The target is a universal stress protein from Cellvibrionales.

Target sequence: MAVYKKILTAVDISSETEQVLEKASDIAEQNSAQIVILHVAETPISPYSQWSDYVVPISEMQLQEALFAQLSELVESVGLSKSLIKIVFGRPIDIIVDQADQNNTDLIVMGTHGRHGLKRLLGSTANGVLHHTNCDVLAVRVREIINQ

Starting binder sequence: HEIDEERIAARRVPVTLPLPNGSTLDVVITLRNGVVFPVEDDPDRRTVIKIVEVADPDDPDISYTFVVVVDLRRDADGNLVILAIGIFLMRSQ

In silico complex, binder last:
């Protein structure tokens, strides 16, 4: 019987994140496992300034703080501590696989239907992680909200 | 003087979100749950950063995540005036 001791939960910031966190929390509780909540952020592109020629600059630190604040609300809504959150900038597949290896992760939990819709069973990130990781992967099937 | 945090959170901000397909989406957001940063050497200015997710109006299976950055100033009457709005598309998994 497989016993998971170290779980890495890879999440984006979307309406589906709560479902992924709920599943990961349940599994962590059932296994008395350590859990880390990882968000991989990419540098924003195509800045647009509304109402002025001035583009409001943001730093990576400011963006990280804003991401952390929003993730904290989601994480705490499912009963997990915001101290479990880790935000890393880079390519999602590379960072998820590297973080799992560095932490001796034995289960990666992530969603399947992020921004690619129902036409694909697995998003490109989940598919890439499956092909490159040495540990078990749980792809949480999430349901899109049909009305807003 | 400290700017009233609840007045910042309640501030309604009309934004025009440029979608990747070249169209736009007009929404009105509040700054509730945005993160408020001071501006160096200006106690009446704030920068507010909020993460906004919107669905594609023509395909509910597609969503977009934007970083909305709002530059605010308190005027002499105590009103919060929007000086600039920066909008960034965030590409994540």
């Amino acid at each position: 019987m497989a016993v998971y001791k170290k779980i890495l939960t890879a999440v984006d910031i979307s309406s589906e994140t709560e479902q992924v966190l709920e599943k990961a929390s349940d599994i962590a509780e059932q296994n008395s496992a350590q859990i880390v909540i990882l968000h991989v952020a990419e540098t924003p592109i195509s800045p647009y300034s509304q109402w002025s020629d001035y583009v409001v600059p943001i730093s990576e630190m400011q963006l990280q703080e804003a991401l952390f604040a929003q993730l904290s609300e989601l994480v705490e809504s499912v009963g997990l501590s915001k101290s479990l959150i880790k935000i890393v900038f880079g390519r999602p597949i590379d960072i998820i696989v590297d973080q799992a290896d560095q932490n001796n992760t034995d289960l990666i939990v992530m969603g399947t239907h992020g921004r690619h819709g129902l036409k694909r069973l697995l998003g490109s990130t989940a598919n890439g992680v499956l092909h490159h990781t040495n540990c078990d992967v749980l792809a949480v099937r999430v349901r899109e909200i049909i009305n807003q | 003087h400290e700017i009233d945090e609840e007045r910042i959170a309640a501030r309604r901000v009309p934004v025009t979100l440029p979608l990747p397909n070249g169209s736009t989406l007009d929404v009105v957001i509040t700054l509730r749950n945005g993160v408020v940063f001071p501006v160096e050497d200006d106690p009446d200015r704030r920068t507010v950063i909020k993460i906004v997710e919107v669905a594609d109006p023509d395909d509910p299976d597609i969503s977009y995540t934007f970083v909305v950055v709002v530059d605010l100033r308190r005027d002499a009457d105590g009103n919060l005036v929007i000086l600039a709005i920066g909008i960034f598309l965030m590409r994540s998994q």

Every structure described here, and every gain, loss or lack of change in binding, is a computed estimate rather than a measurement.

## Mutant 1: position 89

Swapping the binder's leucine 89 to tyrosine is predicted to leave binding about the same. Leu89, in the sixth strand, forms a hydrogen bond from its backbone to that of Ile45, in a long loop of the target. Tyr89 keeps no steady contact with the target. The lost bond has no evident cost, which the contacts do not explain, and the starting design is retained.

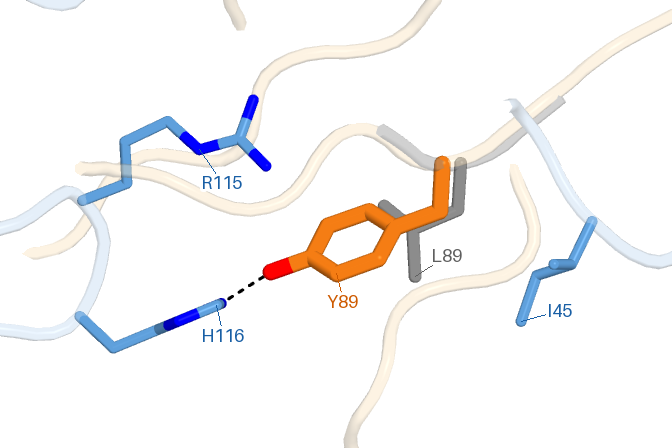
Leucine 89 to tyrosine near the target's Ile45, Arg115 and His116, with the old side chain in gray, the new one in orange and target residues in blue. Throughout, dashed lines are the polar contacts of just the one model drawn; the discussion ignores those that don't recur across predictions.

## Mutant 2: position 53

Changing glutamate 53 to arginine, in the binder's fourth strand, has little predicted effect on binding. Glu53 rests against the target's Ser14 and hydrogen-bonds to the backbone of Ser15. Arginine keeps only the Ser14 contact. Elsewhere, the binder's Asp61 reaches the target's His116, and its Phe88 reaches Val55. These gains may offset the missing bond, but the swap is not kept.

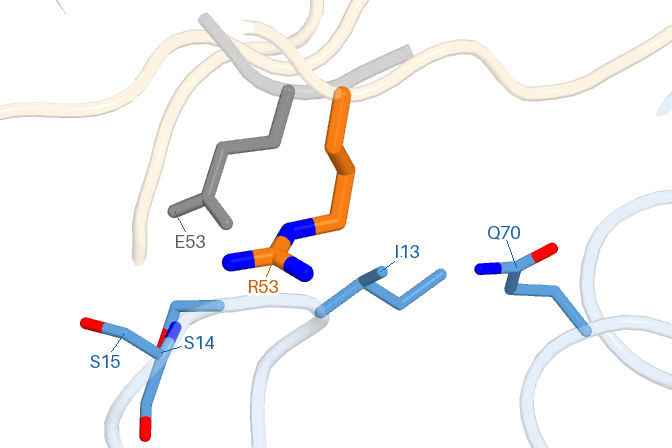
Glutamate 53 to arginine, with the target's Ile13, Ser14, Ser15 and Gln70.

## Mutant 3: position 86

The swap of glycine 86 to serine, in the sixth strand, is predicted to improve binding. With no side chain, Gly86 only grazes the target's Tyr48 and Val56. Ser86 fits against Val56 and hydrogen-bonds to its backbone. The binder's Phe88 also gains contact with the target's Val55, and Met90 with Pro44.

Serine probably fills a small gap while offering a partner to an exposed backbone group. It also favors strand geometry more than glycine does. This mutant becomes the best design so far, and Ser86 is carried forward.

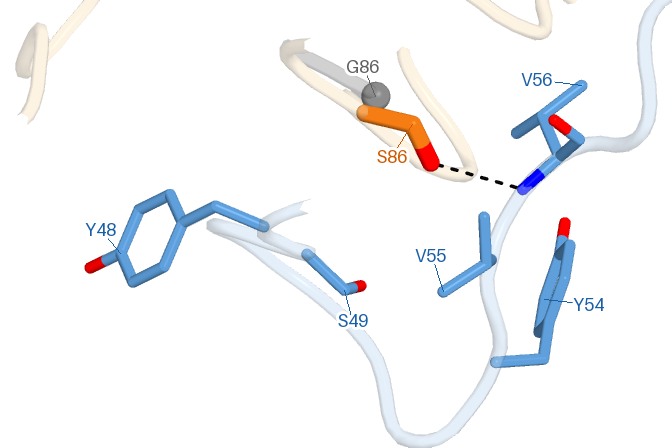
Glycine 86 to serine, with the target's Tyr48, Ser49, Tyr54, Val55 and Val56.

## Mutant 4: position 85

Predicted binding holds steady when the binder's isoleucine 85 is changed to methionine. Both residues lie against the target's Gln50 and form a backbone-to-backbone hydrogen bond with it. The longer methionine also touches the target's Trp51, as the binder's Pro14 now does. This sixth-strand position seems to accept either hydrophobic side chain, perhaps because the backbone bond survives. Ile85 stays.

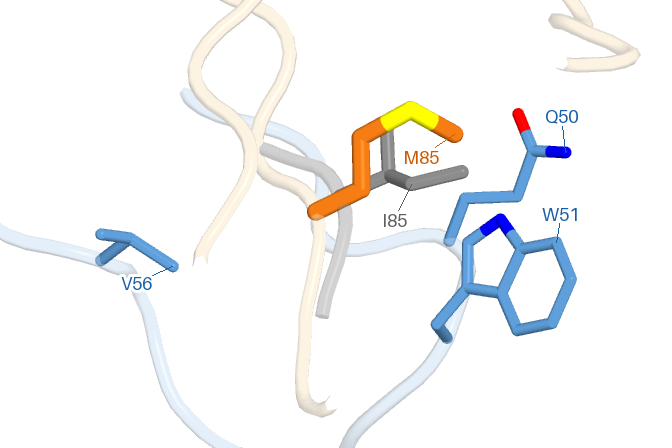
Isoleucine 85 to methionine, with the target's Gln50, Trp51 and Val56.

## Mutant 5: position 16

In the binder's first strand, threonine 16 to histidine is predicted to be neutral. The backbone hydrogen bond to the target's Gln50 persists, and the histidine adds some packing against the same residue. A bond made by the main chain can survive a change of side chain, and the added contact appears to be worth little. Thr16 is retained.

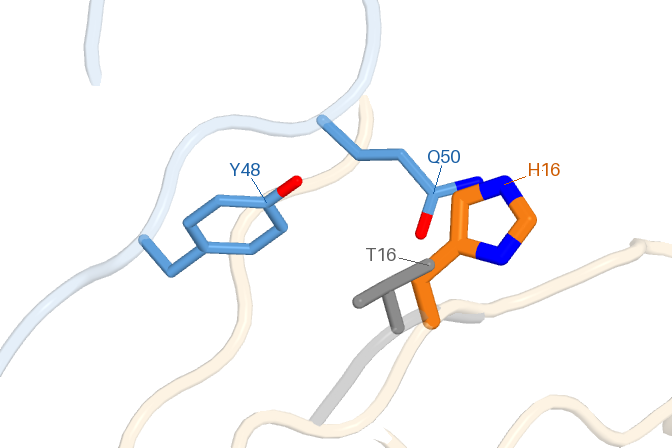
Threonine 16 to histidine, with the target's Tyr48 and Gln50.

## Mutant 6: position 89

Replacing leucine 89 with alanine makes no appreciable difference to predicted binding. The backbone hydrogen bond to the target's Ile45 gives way to a faint contact, and the binder's Met90 loses touch with the target's Pro44. Both a larger and a smaller residue have now given up this bond without penalty, suggesting that the interface depends little on it. Leucine remains.

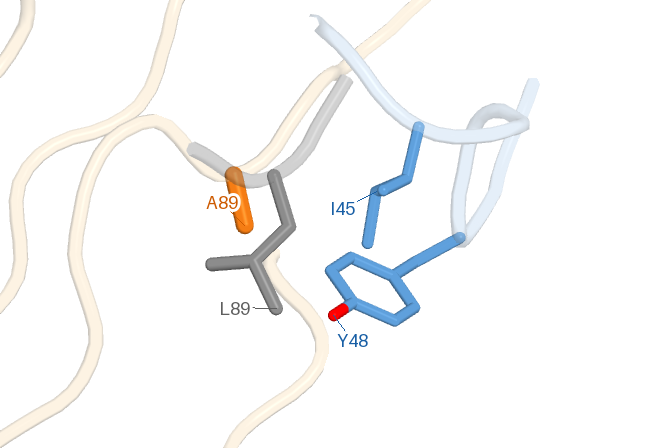
Leucine 89 to alanine, with the target's Ile45 and Tyr48.

## Mutant 7: position 33

Swapping asparagine 33 to glutamate, in a binder loop, is expected to leave binding essentially unchanged. Asn33 just brushes Glu73, on a helix of the target, so the swap brings like charges close together. They would normally repel, but at the edge of an interface, water and side-chain movement may soften the effect. The swap is not adopted.

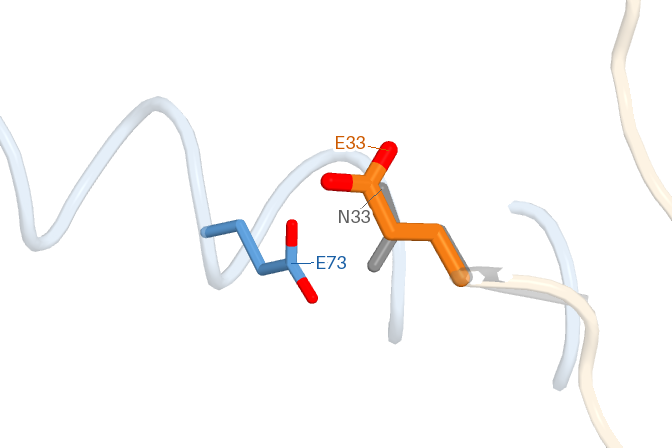
Asparagine 33 to glutamate, with the target's Glu73.

## Mutant 8: position 37

Changing phenylalanine 37 to isoleucine, in the binder's third strand, is predicted to impair binding. Phe37 lies across Gln62 and Glu65 on the target's helix. Although these residues have polar tips, their carbon stems offer a surface for a flat ring. Isoleucine reaches only Gln62, and a new hydrogen bond from the binder's Asn33 to the target's Glu73 apparently cannot compensate. Phe37 stays.

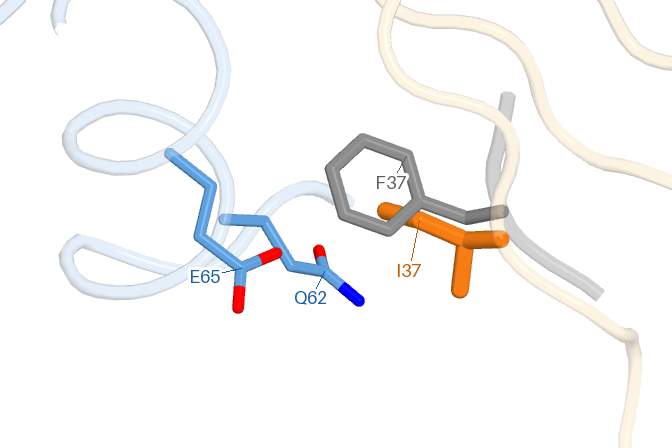
Phenylalanine 37 to isoleucine, with the target's Gln62 and Glu65.

## Mutant 9: position 91

With arginine 91 changed to lysine, predicted binding matches that of the best design so far. Arg91, in the loop after the binder's sixth strand, makes only slight contact with the target's Glu42. Lysine sits against Glu42 more fully, and the binder's Met90 gains contact with the target's Leu67. One long, flexible, positive side chain seems to serve as well as the other, and the swap is set aside.

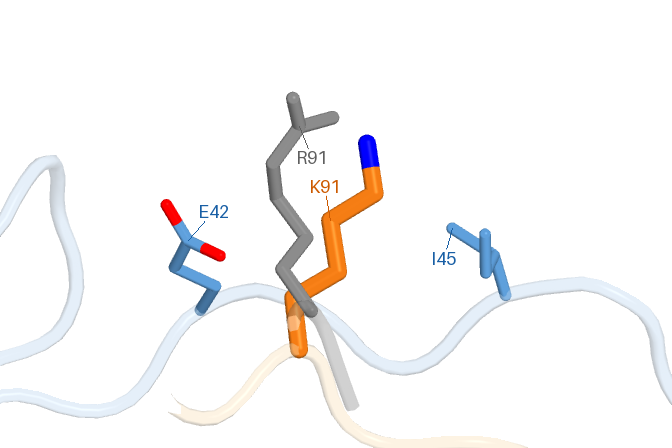
Arginine 91 to lysine, with the target's Glu42 and Ile45.

## Mutant 10: position 65

Threonine 65 to alanine, in the binder's fifth strand, is predicted neither to improve nor to impair binding. Threonine only skims the target's Ile13, whereas alanine settles against it. The binder's Asn33 gains a hydrogen bond to the target's Glu73, and Met90 trades the target's Pro44 for Leu67. The threonine hydroxyl appears dispensable, but removing it brings no advantage, so Thr65 is kept.

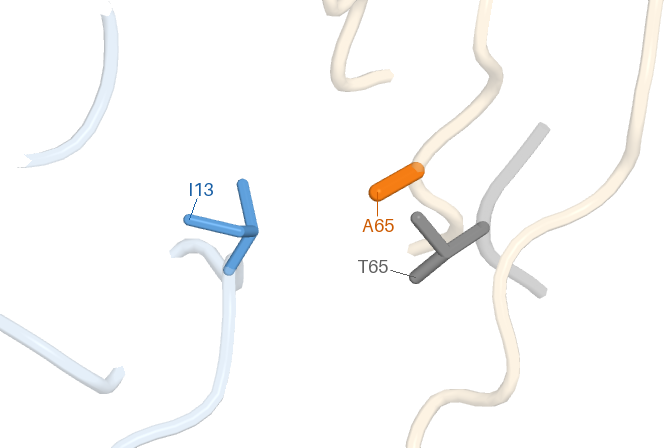
Threonine 65 to alanine, with the target's Ile13.

## Mutant 11: position 37

Swapping the binder's phenylalanine 37 to alanine is predicted to impair binding. Where the ring covered the target's Gln62 and Glu65, the remaining methyl group hardly reaches Gln62. No other contacts are gained or lost, so this mutant points fairly directly to the value of the ring's packing against the helix. The best design so far keeps Phe37.

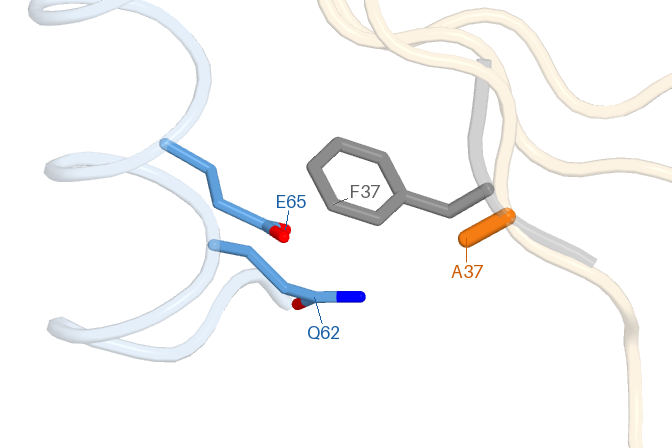
Phenylalanine 37 to alanine, with the target's Gln62 and Glu65.

## Mutant 12: position 84

Little change in binding is predicted for alanine 84 to tryptophan, in the sixth strand. Both side chains lean on the target's Tyr54, but with tryptophan present the binder's Asp71 loses its hydrogen bond to that tyrosine. There is evidently room for a large ring, though any benefit may be cancelled by the lost bond. Ala84 is retained.

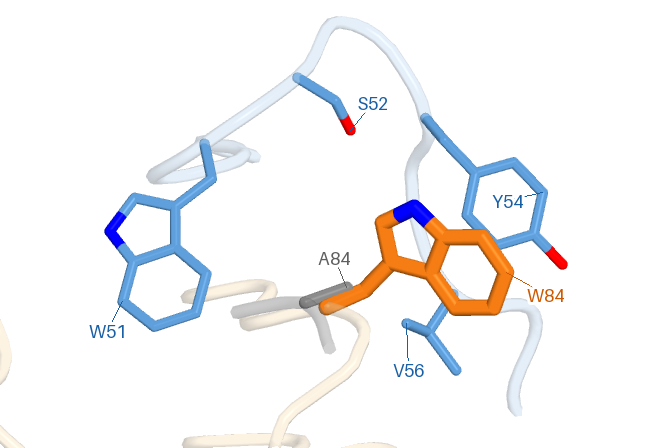
Alanine 84 to tryptophan, with the target's Trp51, Ser52, Tyr54 and Val56.

## Mutant 13: position 37

The swap of phenylalanine 37 to histidine is predicted to impair binding. Histidine makes only glancing contact with the target's Gln62 and Glu65, and the binder's Glu53 loses its hydrogen bond to the backbone of the target's Ser15. Aromatic character alone seems insufficient, since this smaller, more polar ring does not reproduce phenylalanine's packing. The swap is discarded.

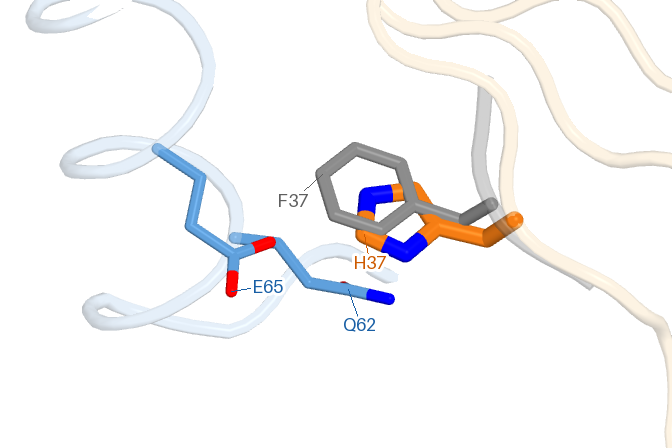
Phenylalanine 37 to histidine, with the target's Gln62 and Glu65.

## Mutant 14: position 37

When phenylalanine 37 is changed to valine, the prediction is for impaired binding. Valine scarcely meets the target's Gln62 and loses Glu65, although the binder's Asn33 gains a hydrogen bond to the target's Glu73. Like isoleucine, valine is hydrophobic and suits a strand, so the likely shortfall is in reach and breadth. Phenylalanine is kept.

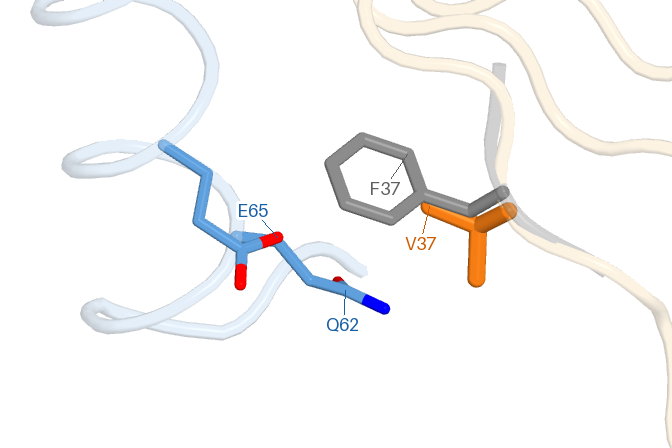
Phenylalanine 37 to valine, with the target's Gln62 and Glu65.

## Mutant 15: position 37

Replacing phenylalanine 37 with aspartate is predicted to impair binding. Asp37 hydrogen-bonds to the target's Gln62, but gives up the ring's packing and puts a negative charge beside Glu65. The bond from the binder's Glu53 to the target's Ser15 backbone also disappears. Repulsion may contribute, but the uncharged replacements fell short too, making lost coverage of the helix the likeliest shared cause. Phe37 remains.

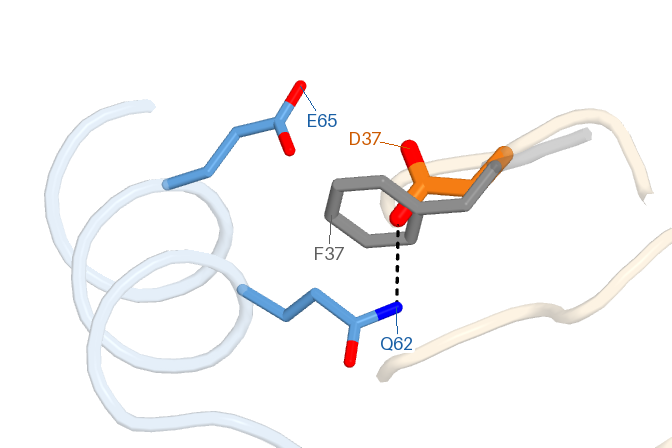
Phenylalanine 37 to aspartate, with the target's Gln62 and Glu65.

## Mutant 16: position 86

Changing serine 86 to tyrosine is predicted to impair binding severely. Tyrosine touches the target's Ser49, Tyr54 and Val56 and hydrogen-bonds to Tyr54, but serine's bond to the Val56 backbone is gone. The neighbors are disturbed too: the binder's Val69 loses the target's Val56, Ala84 loses Tyr54, and Asp71 loses its hydrogen bond to Tyr54. Met90 does gain the target's Leu67.

The ring probably overfills a space that suits serine and pushes the target's loop aside. A residue can make more contacts of its own while leaving the interface poorer. Ser86 stays.

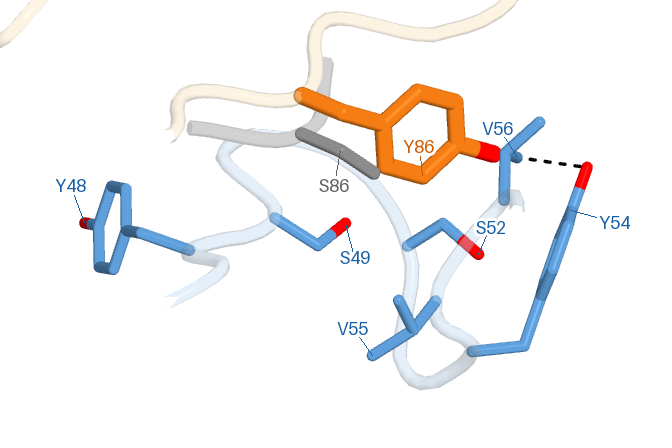
Serine 86 to tyrosine, with the target's Tyr48, Ser49, Ser52, Tyr54, Val55 and Val56.

## Mutant 17: position 91

Swapping arginine 91 to proline is predicted to improve binding. Whereas arginine only grazed the target's Glu42, proline nestles against Glu42, Thr43 and Ile45. The binder's Leu89 now also rests its side chain on Ile45.

Proline's compact ring restricts the backbone and may hold this binder loop in a shape that fits the target. Lysine's lack of effect is consistent with shape mattering more here than positive charge. This mutant, carrying Ser86 and Pro91, becomes the best design so far.

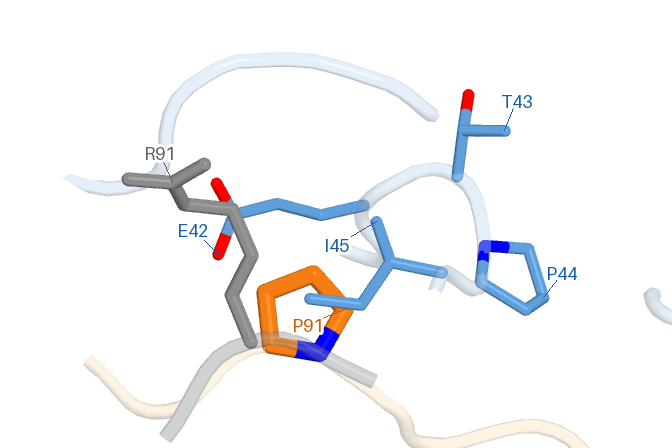
Arginine 91 to proline, with the target's Glu42, Thr43, Pro44 and Ile45.

## Mutant 18: position 87

Isoleucine 87 to proline, in the sixth strand, is predicted to impair binding. Ile87 lies against the target's Tyr48 and forms a backbone-to-backbone hydrogen bond with it. Proline loses the bond and keeps only marginal contact. The binder's Phe88 gains the target's Ser46, while Ile51 loses Ala66. Proline has no backbone NH to donate and fits poorly within a strand, so it probably disrupts the pairing with the target. Ile87 is retained.

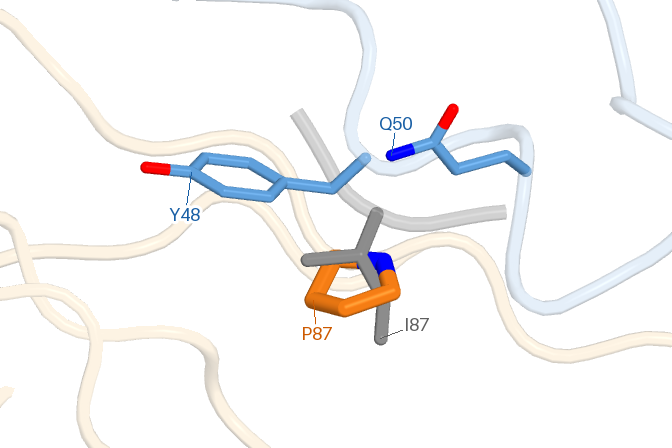
Isoleucine 87 to proline, with the target's Tyr48 and Gln50.

## The final design

The best design overall is mutant 17, which combines glycine 86 to serine with arginine 91 to proline. It is predicted to bind far better than the starting design, and its interface is modelled with confidence.

Final binder sequence: HEIDEERIAARRVPVTLPLPNGSTLDVVITLRNGVVFPVEDDPDRRTVIKIVEVADPDDPDISYTFVVVVDLRRDADGNLVILAISIFLMPSQ

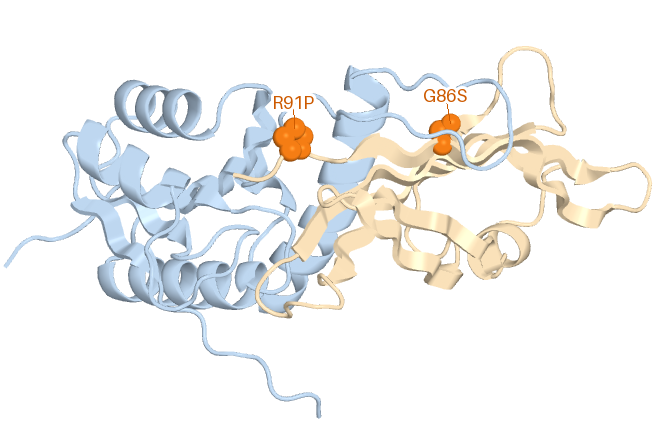
The final complex, with the target in pale blue, the binder in pale orange and the side chains that differ from the start as orange spheres.

## What this target wants

The predictions favor a binder strand that pairs with the target's long loop, from Glu42 to Ile58. The binder's Ile85, Ile87 and Leu89 form backbone hydrogen bonds with the target's Gln50, Tyr48 and Ile45, respectively. Position 87 appears to need a residue that sustains this pairing, while 85 accepts methionine and 89 tolerates tyrosine or alanine. Position 86 favors a small side chain able to hydrogen-bond to the target's Val56 backbone, and 91 favors a compact, rigid proline. The binder's Phe88 lies among the target's Pro44, Pro47, Val55 and Ile58, though it was never varied.

Against the target's helix, the predictions favor a broad hydrophobic ring at binder position 37, spanning Gln62 and Glu65. The binder's Val35, Ile49, Ile51 and Val67 also cover this helix with nonpolar side chains, but their individual contributions are untested.

The swaps to avoid, on these predictions, are bulk at 86, proline at 87, and smaller or more polar residues at 37. Those tried at 16, 33, 53, 65 and 84 make little difference, even when they add a contact.